# Mutating a nanobody against ribosomal protein bS16

The target, bacterial small ribosomal subunit protein bS16: MAVKLRLKRMGRKNHSFYRLNAMDSRSPRDGRVIEELGHYDPHHKDKDKQFVANVDRCKYWLDTGAIPSETVSSLLKKKGLEHAGLRLPKPGKPKAAPAAKEAK

The starting binder, a 117-residue nanobody: QVQLQESGGGLVQAGGSLRLSCAASGSSFIIYSMGWYRQAPGKQRELVAVITDENTYYADSVKGRFTISRDNAKNTVYLQMDSLRPEDTAVYYCNALIYSDSYDFYWGQGTQVTVSS

Predicted structure:
Amino acid sequence: MAVKLRLKRMGRKNHSFYRLNAMDSRSPRDGRVIEELGHYDPHHKDKDKQFVANVDRCKYWLDTGAIPSETVSSLLKKKGLEHAGLRLPKPGKPKAAPAAKEAK
Amino acid sequence: QVQLQESGGGLVQAGGSLRLSCAASGSSFIIYSMGWYRQAPGKQRELVAVITDENTYYADSVKGRFTISRDNAKNTVYLQMDSLRPEDTAVYYCNALIYSDSYDFYWGQGTQVTVSS
């Protein structure tokens, strides 16, 4: 079974809210949700409150091989989750990558 | 421990109104969002409305008919449901994203809403 970590949109394109879900990849149209993991409110004025997630459950799904979308991967990294499953789809040479060694 | 308790469900004729309430209780928690899901028989649970500390959001199927609001002093969220239709028949669940030791979703037990034609 292939599980994906995806944002599911609610609302209008100019005023939308997203629920972070673990989803069954075999039913992408229906968006069969296995577990709700967090929310993403891009309209929140406080950037630290825009994305909130149960990091332990996200790590559980990544440990089982769940594939995050590019946006989900970026959001989880910003929350400080380090996991091999969060690698970007197209890793290129960054212009500079000193932060990884400094964030020991 | 946080508990969510819904109330306000029942039987109503099409075109009628109901107001659902959901109160959060417990010790030492922060509510980041509250919302309402519904589940009709044989269907998956669907999110119908969400309220955060700044914004409200609605599914297209209920926009203009349902209104979510909150009373922060009582840690209570409301769903005012107007112009009800038979397809709104479902068990309605309160849901909250809450931090205590970690961010977790909490769910109420559900309240039945039945809309007859």

The site combined target strands carrying Phe17, Arg19, Glu36 to His39 and Val52 with a loop holding Asp41, His44 and Lys45, and with Lys49 in a helix. The nanobody met it with all three CDR loops and part of its framework. Numbering runs sequentially along each chain, without an antibody scheme.

All structures and effects on binding here were computed, not measured. Each design was made from the running best and compared with it.

## D53Q+Y103F

With D53Q+Y103F, the binder was predicted to grip the target far worse, and the starting design stayed. In CDR2, Asp53 had formed a salt bridge with target Lys49 and a hydrogen bond to His44. In CDR3, Tyr103 had packed against target Val52. The variant could not be placed confidently, but glutamine lacks the charge for that bridge, a plausible cost alongside the lost tyrosine hydroxyl.

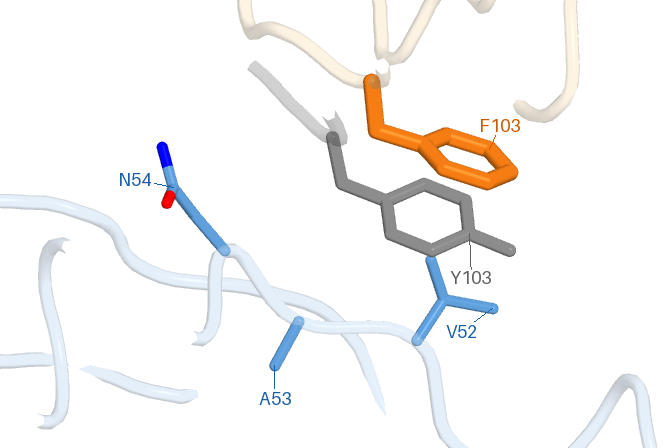
Y103F laid onto the earlier pose near target Val52, Ala53 and Asn54, with the old side chain gray, the new one orange and target residues blue. Here and below, any dashes link polar atoms that lie close in one sampled model; the text counts only contacts that most of the models share.

## Y58I+S102G

Y58I+S102G was a predicted improvement and became the running best. Tyr58 in CDR2 had only grazed target Met10 and Gly11, and neither Ile58 nor either residue at CDR3 position 102 made lasting contact. Nearby, binder Asn55 picked up packing on target Phe17, while Val50 lost it and Tyr57 left target His15. These shifts did not clearly explain the gain.

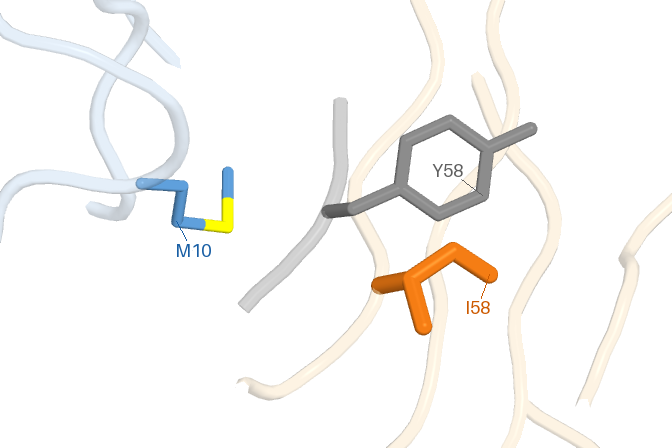
Y58I beside target Met10.

## T52N+E54D

Per the model, binding after T52N+E54D moved sharply downward, leaving no reliable pose. In CDR2, Thr52 had only brushed target His39. Glu54 had packed against target His44 and Lys45 and hydrogen-bonded to the Lys45 backbone, despite lying near the like-charged Asp41. The shorter aspartate may have kept that repulsion while losing the reach.

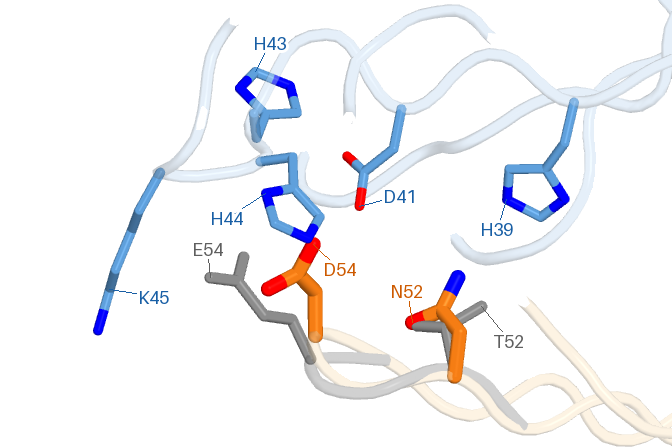
T52N+E54D laid onto the earlier pose near target His39, Asp41, His44 and Lys45.

## Y32I+L97F

The computed verdict on Y32I+L97F was a loss. Tyr32 in CDR1 had rested against target His39, Lys49 and Val52 and hydrogen-bonded to the Lys49 backbone, whereas isoleucine barely reached Val52. In CDR3, Phe97 kept leucine's contacts with target Gly38 and Val52 and added His39 and Ala53. Binder Val50 also regained target Phe17, but the extra packing apparently did not compensate.

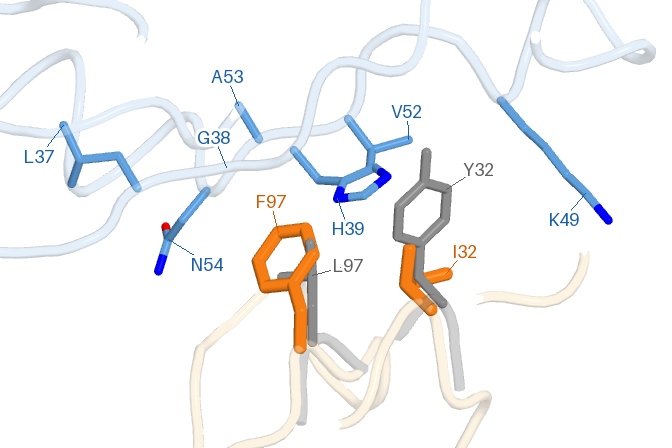
Y32I+L97F among target Gly38, His39, Lys49, Val52 and Ala53.

## Y32I+D104G

The binder with Y32I+D104G was expected to bind less avidly than the running best. Ile32 again gave up tyrosine's packing and hydrogen bond, and in CDR3, glycine removed Asp104's hydrogen bond to target Asn54. Two setbacks sharing Y32I suggested that the tyrosine's reach and hydroxyl mattered, though neither isolated it.

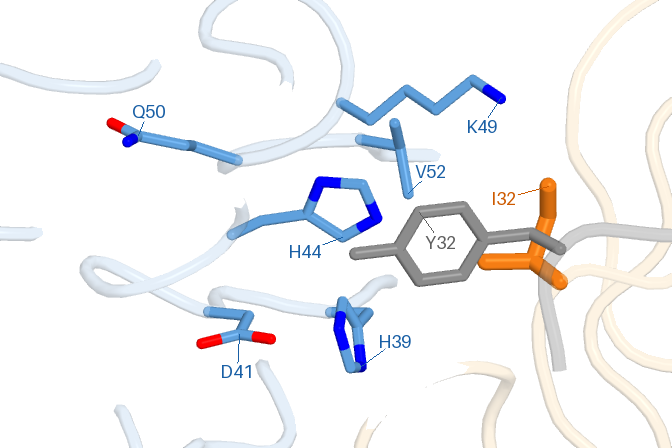
Y32I near target His39, Lys49 and Val52.

## S33T+Y57V

Against the running best, S33T+Y57V lost heavily on predicted affinity, and its placement was uncertain. Ser33 in CDR1 had sat at the edge of contact with target Arg19 and His39. Tyr57 in CDR2 had packed against target Met10 and Phe17, greasy side chains that suit an aromatic ring. Valine was probably too small to cover them.

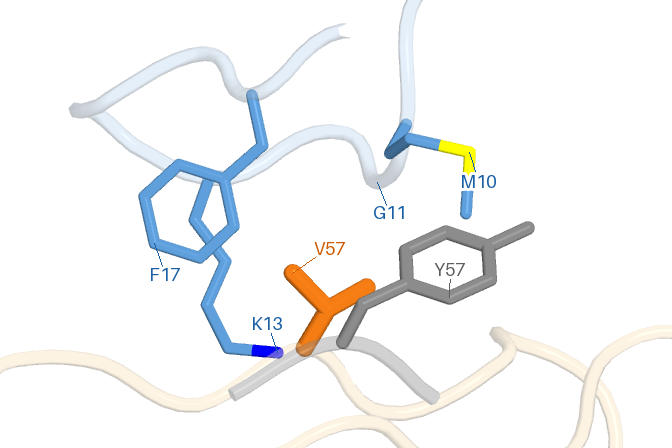
Y57V near target Met10 and Phe17.

## D53G+F105T

With D53G+F105T, the modelled grip was far weaker, and no dependable pose emerged. Glycine left nothing to pair with target Lys49 or His44. Phe105 in CDR3 had lain across target Arg19, Glu36, Leu37 and Gly38, where the glycine leaves room for a flat ring to approach the strand. A small, polar threonine would cover little of that surface.

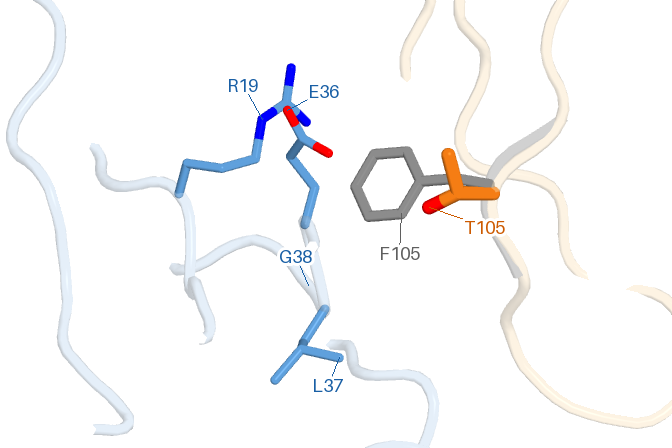
F105T laid onto the earlier pose over target Arg19, Glu36, Leu37 and Gly38.

## S33A+Y103E

S33A+Y103E was a large predicted regression, with no convincing fit to the target. Alanine removed the Ser33 hydroxyl near target Arg19 and His39. Glutamate put a charge where Tyr103 had packed against target Val52, which is likely a poor match for a nonpolar surface. Either mutation could have contributed.

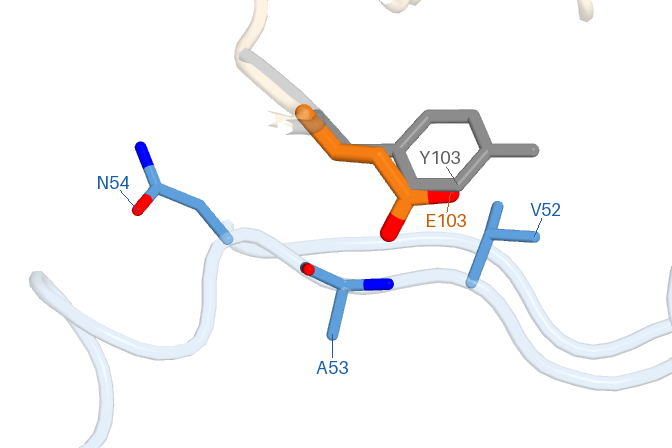
Y103E laid onto the earlier pose near target Val52, Ala53 and Asn54.

## D53L+F105L

Modelled binding after D53L+F105L fell far below the running best, and the pose was unresolved. Leucine is close to aspartate in size but can form neither the salt bridge to target Lys49 nor the hydrogen bond to His44. At binder position 105 it kept the hydrophobic character but lost the flat face that had covered the target strand.

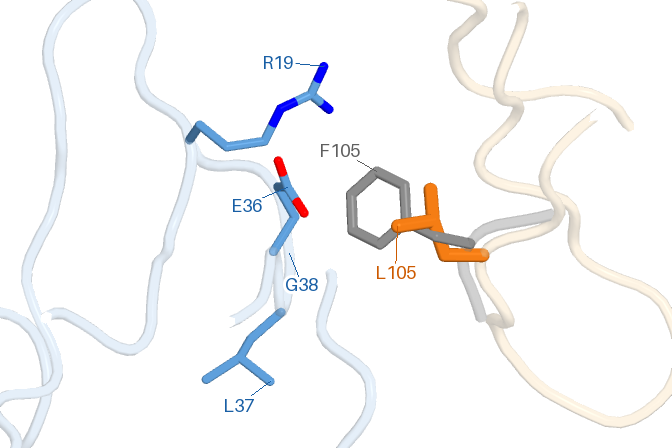
F105L laid onto the earlier pose over target Arg19, Glu36, Leu37 and Gly38.

## N55Y+L97Y

For N55Y+L97Y, the prediction was a heavy loss, without a trustworthy complex. Asn55 in CDR2 had hydrogen-bonded to target Asp41 and packed against Phe17, while Leu97 had sat against target Gly38 and Val52. Large rings may have crowded both spots, and Tyr97 would have brought a hydroxyl to a nonpolar patch.

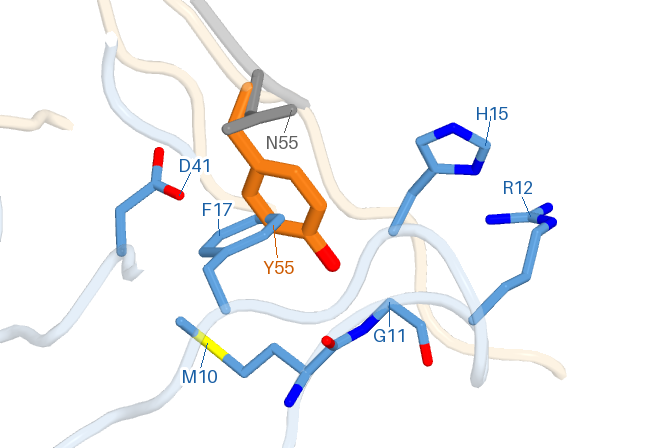
N55Y laid onto the earlier pose near target His15, Phe17 and Asp41.

## E54D+F105M

The binder with E54D+F105M was predicted to bind far less avidly and found no clear position on the target. Aspartate again shortened the side chain that had reached target His44 and Lys45, and flexible methionine replaced the rigid ring over target Glu36 to Gly38. Every replacement for Phe105 had fared badly, though always alongside another suspect mutation.

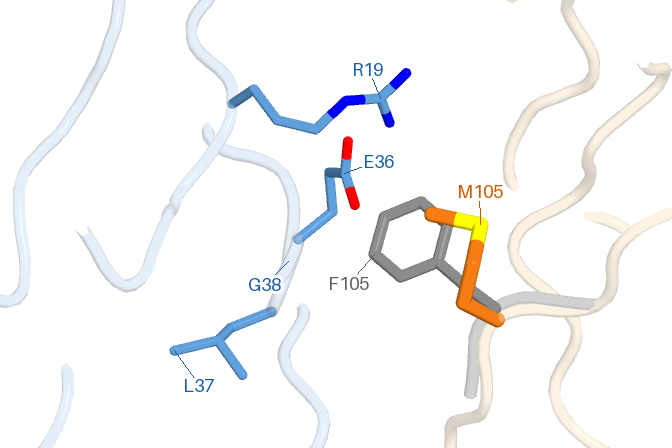
F105M laid onto the earlier pose over target Arg19, Glu36, Leu37 and Gly38.

## D53E+L97T

Against the running best, D53E+L97T lost by a wide margin in computed affinity, and its pose was doubtful. Glutamate kept the charge of Asp53, but its extra length may have misaligned it with target His44 and Lys49. Alternatively, threonine may have been too small and polar to replace Leu97 against target Gly38 and Val52.

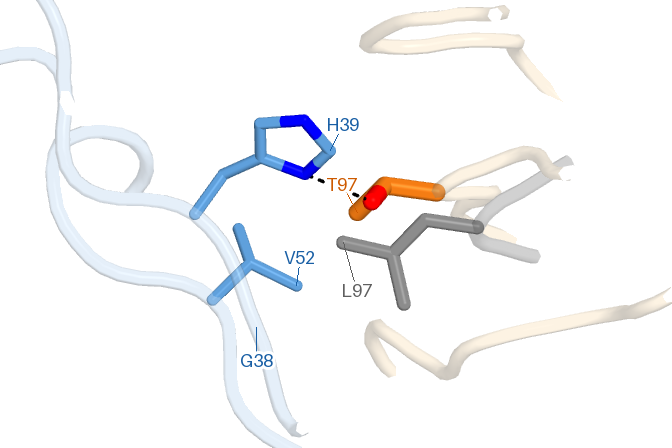
L97T near target Gly38, His39 and Val52.

## S33D+T56M

With S33D+T56M, the binder was expected to hold the target far less well and could not be positioned reliably. Ser33 had only skimmed target Arg19 and His39, as Thr56 in CDR2 had skimmed Phe17. Such light contacts did not explain the drop, although aspartate might have introduced a charge with no good way to pair it.

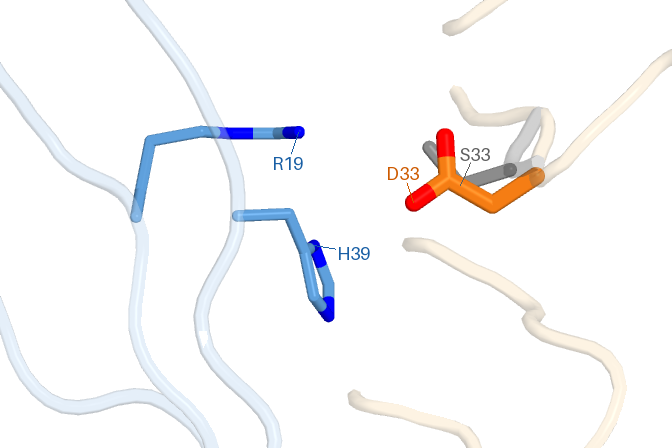
S33D laid onto the earlier pose near target Arg19 and His39.

## Y32T+E54F

Y32T+E54F marked a steep predicted regression, with no credible pose. Like isoleucine, threonine was probably too short to span target His39, Lys49 and Val52 as Tyr32 had. Phenylalanine removed Glu54's unfavorable charge near target Asp41, but also the group that had hydrogen-bonded to the Lys45 backbone.

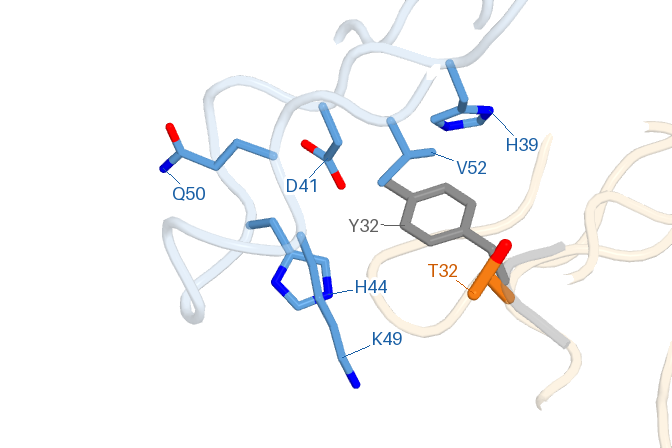
Y32T laid onto the earlier pose near target His39, Lys49 and Val52.

## D53Q+E54W

According to the model, binding after D53Q+E54W dropped sharply, and the arrangement of the complex was unclear. Both acidic residues facing target His44, Lys45 and Lys49 were gone, one replaced by a bulky indole. That lysine-rich patch likely favored negative charge, though both E54D variants hinted that charge alone might not suffice.

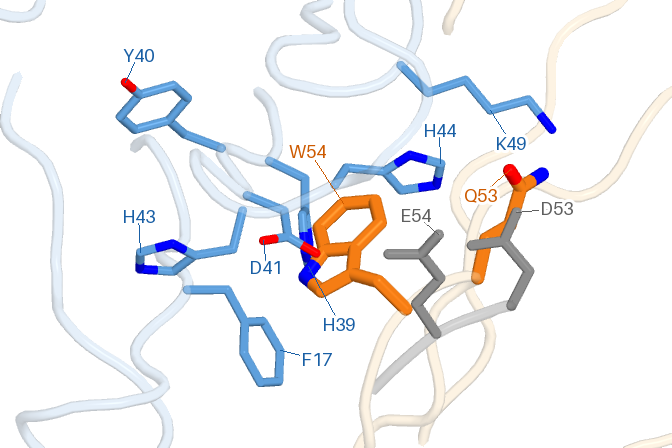
D53Q+E54W laid onto the earlier pose near target Asp41, His44 and Lys49.

## T52N+D104T

The computed verdict on T52N+D104T was a gain, making it the running best. Where Thr52 had scarcely met target His39, the longer Asn52 hydrogen-bonded to Asp41, a natural partner for an amide. Thr104 gave up aspartate's hydrogen bond to target Asn54.

The pose also shifted. Binder Ser33 gained a hydrogen bond to target His39, framework Leu47 settled against target Phe17 and Arg19, and Glu54 no longer sat close to target Asp41. Binder Tyr32 lost its packing on His39, and Asn55 its packing on Phe17.

Neither mutation could take sole credit. Still, T52N had done badly with E54D, which pointed to E54D or that pairing as the earlier problem.

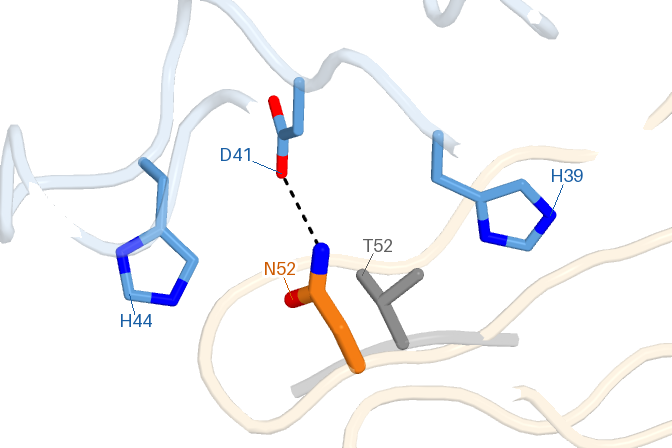
T52N near target His39, Asp41 and His44.

## L97F+Y103R

The binder with L97F+Y103R was expected to bind far less avidly than the running best. Phe97 added target Gly38 and Ala53 to leucine's contacts with His39 and Val52. Arg103, however, only grazed target Asn54, losing Tyr103's packing on Val52 and its backbone hydrogen bond to Asn54. Binder Leu47 also came away from target Phe17 and Arg19. Once again, broader contact at position 97 came with a worse prediction.

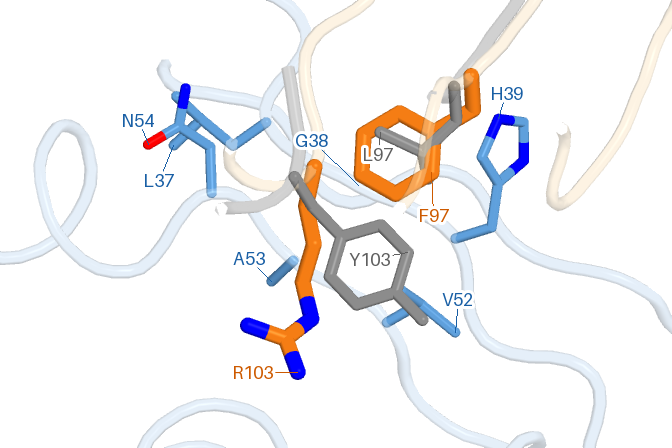
L97F+Y103R among target Gly38, His39, Val52, Ala53 and Asn54.

## The overall best design

The best design carried T52N+Y58I+S102G+D104T: QVQLQESGGGLVQAGGSLRLSCAASGSSFIIYSMGWYRQAPGKQRELVAVINDENTYIADSVKGRFTISRDNAKNTVYLQMDSLRPEDTAVYYCNALIYSDGYTFYWGQGTQVTVSS

It was predicted to bind far better than the starting nanobody, with moderate confidence in the modelled interface.

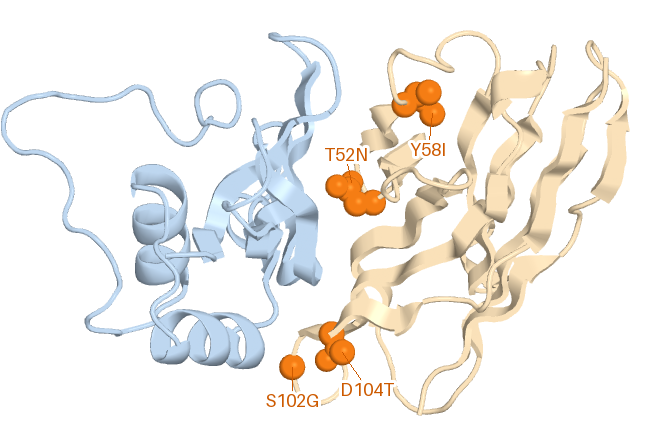
The whole final complex, with the target pale blue, the binder pale orange and side chains that differ from the start as orange spheres.

## What bS16 wants from a binder

Mutations always came in pairs, so the preferences at single positions are inferences.

The predictions favored a polar CDR2 against the target loop. Binder Asp53 supplied a short acid for target His44 and Lys49, Glu54 a longer one beside His44 and Lys45, and Asn52, Asn55 and Tyr57 hydrogen bonds to target Asp41.

Around that loop, they favored aromatic rings and moderate hydrophobic bulk. Binder Tyr32 and Tyr103 joined Leu97 on target Val52, Phe105 covered target Glu36 to His39, and Tyr57 and Leu47 covered target Met10 and Phe17. A small serine at binder position 33 suited target His39.

The predictions argued against shrinking those rings, putting a charge at binder position 103, enlarging or shrinking Leu97, and altering Asp53 or Glu54 even conservatively. The room for improvement lay at binder positions 52, 58, 102 and 104, which began with little contact or, at 104, a hydrogen bond the best design did without.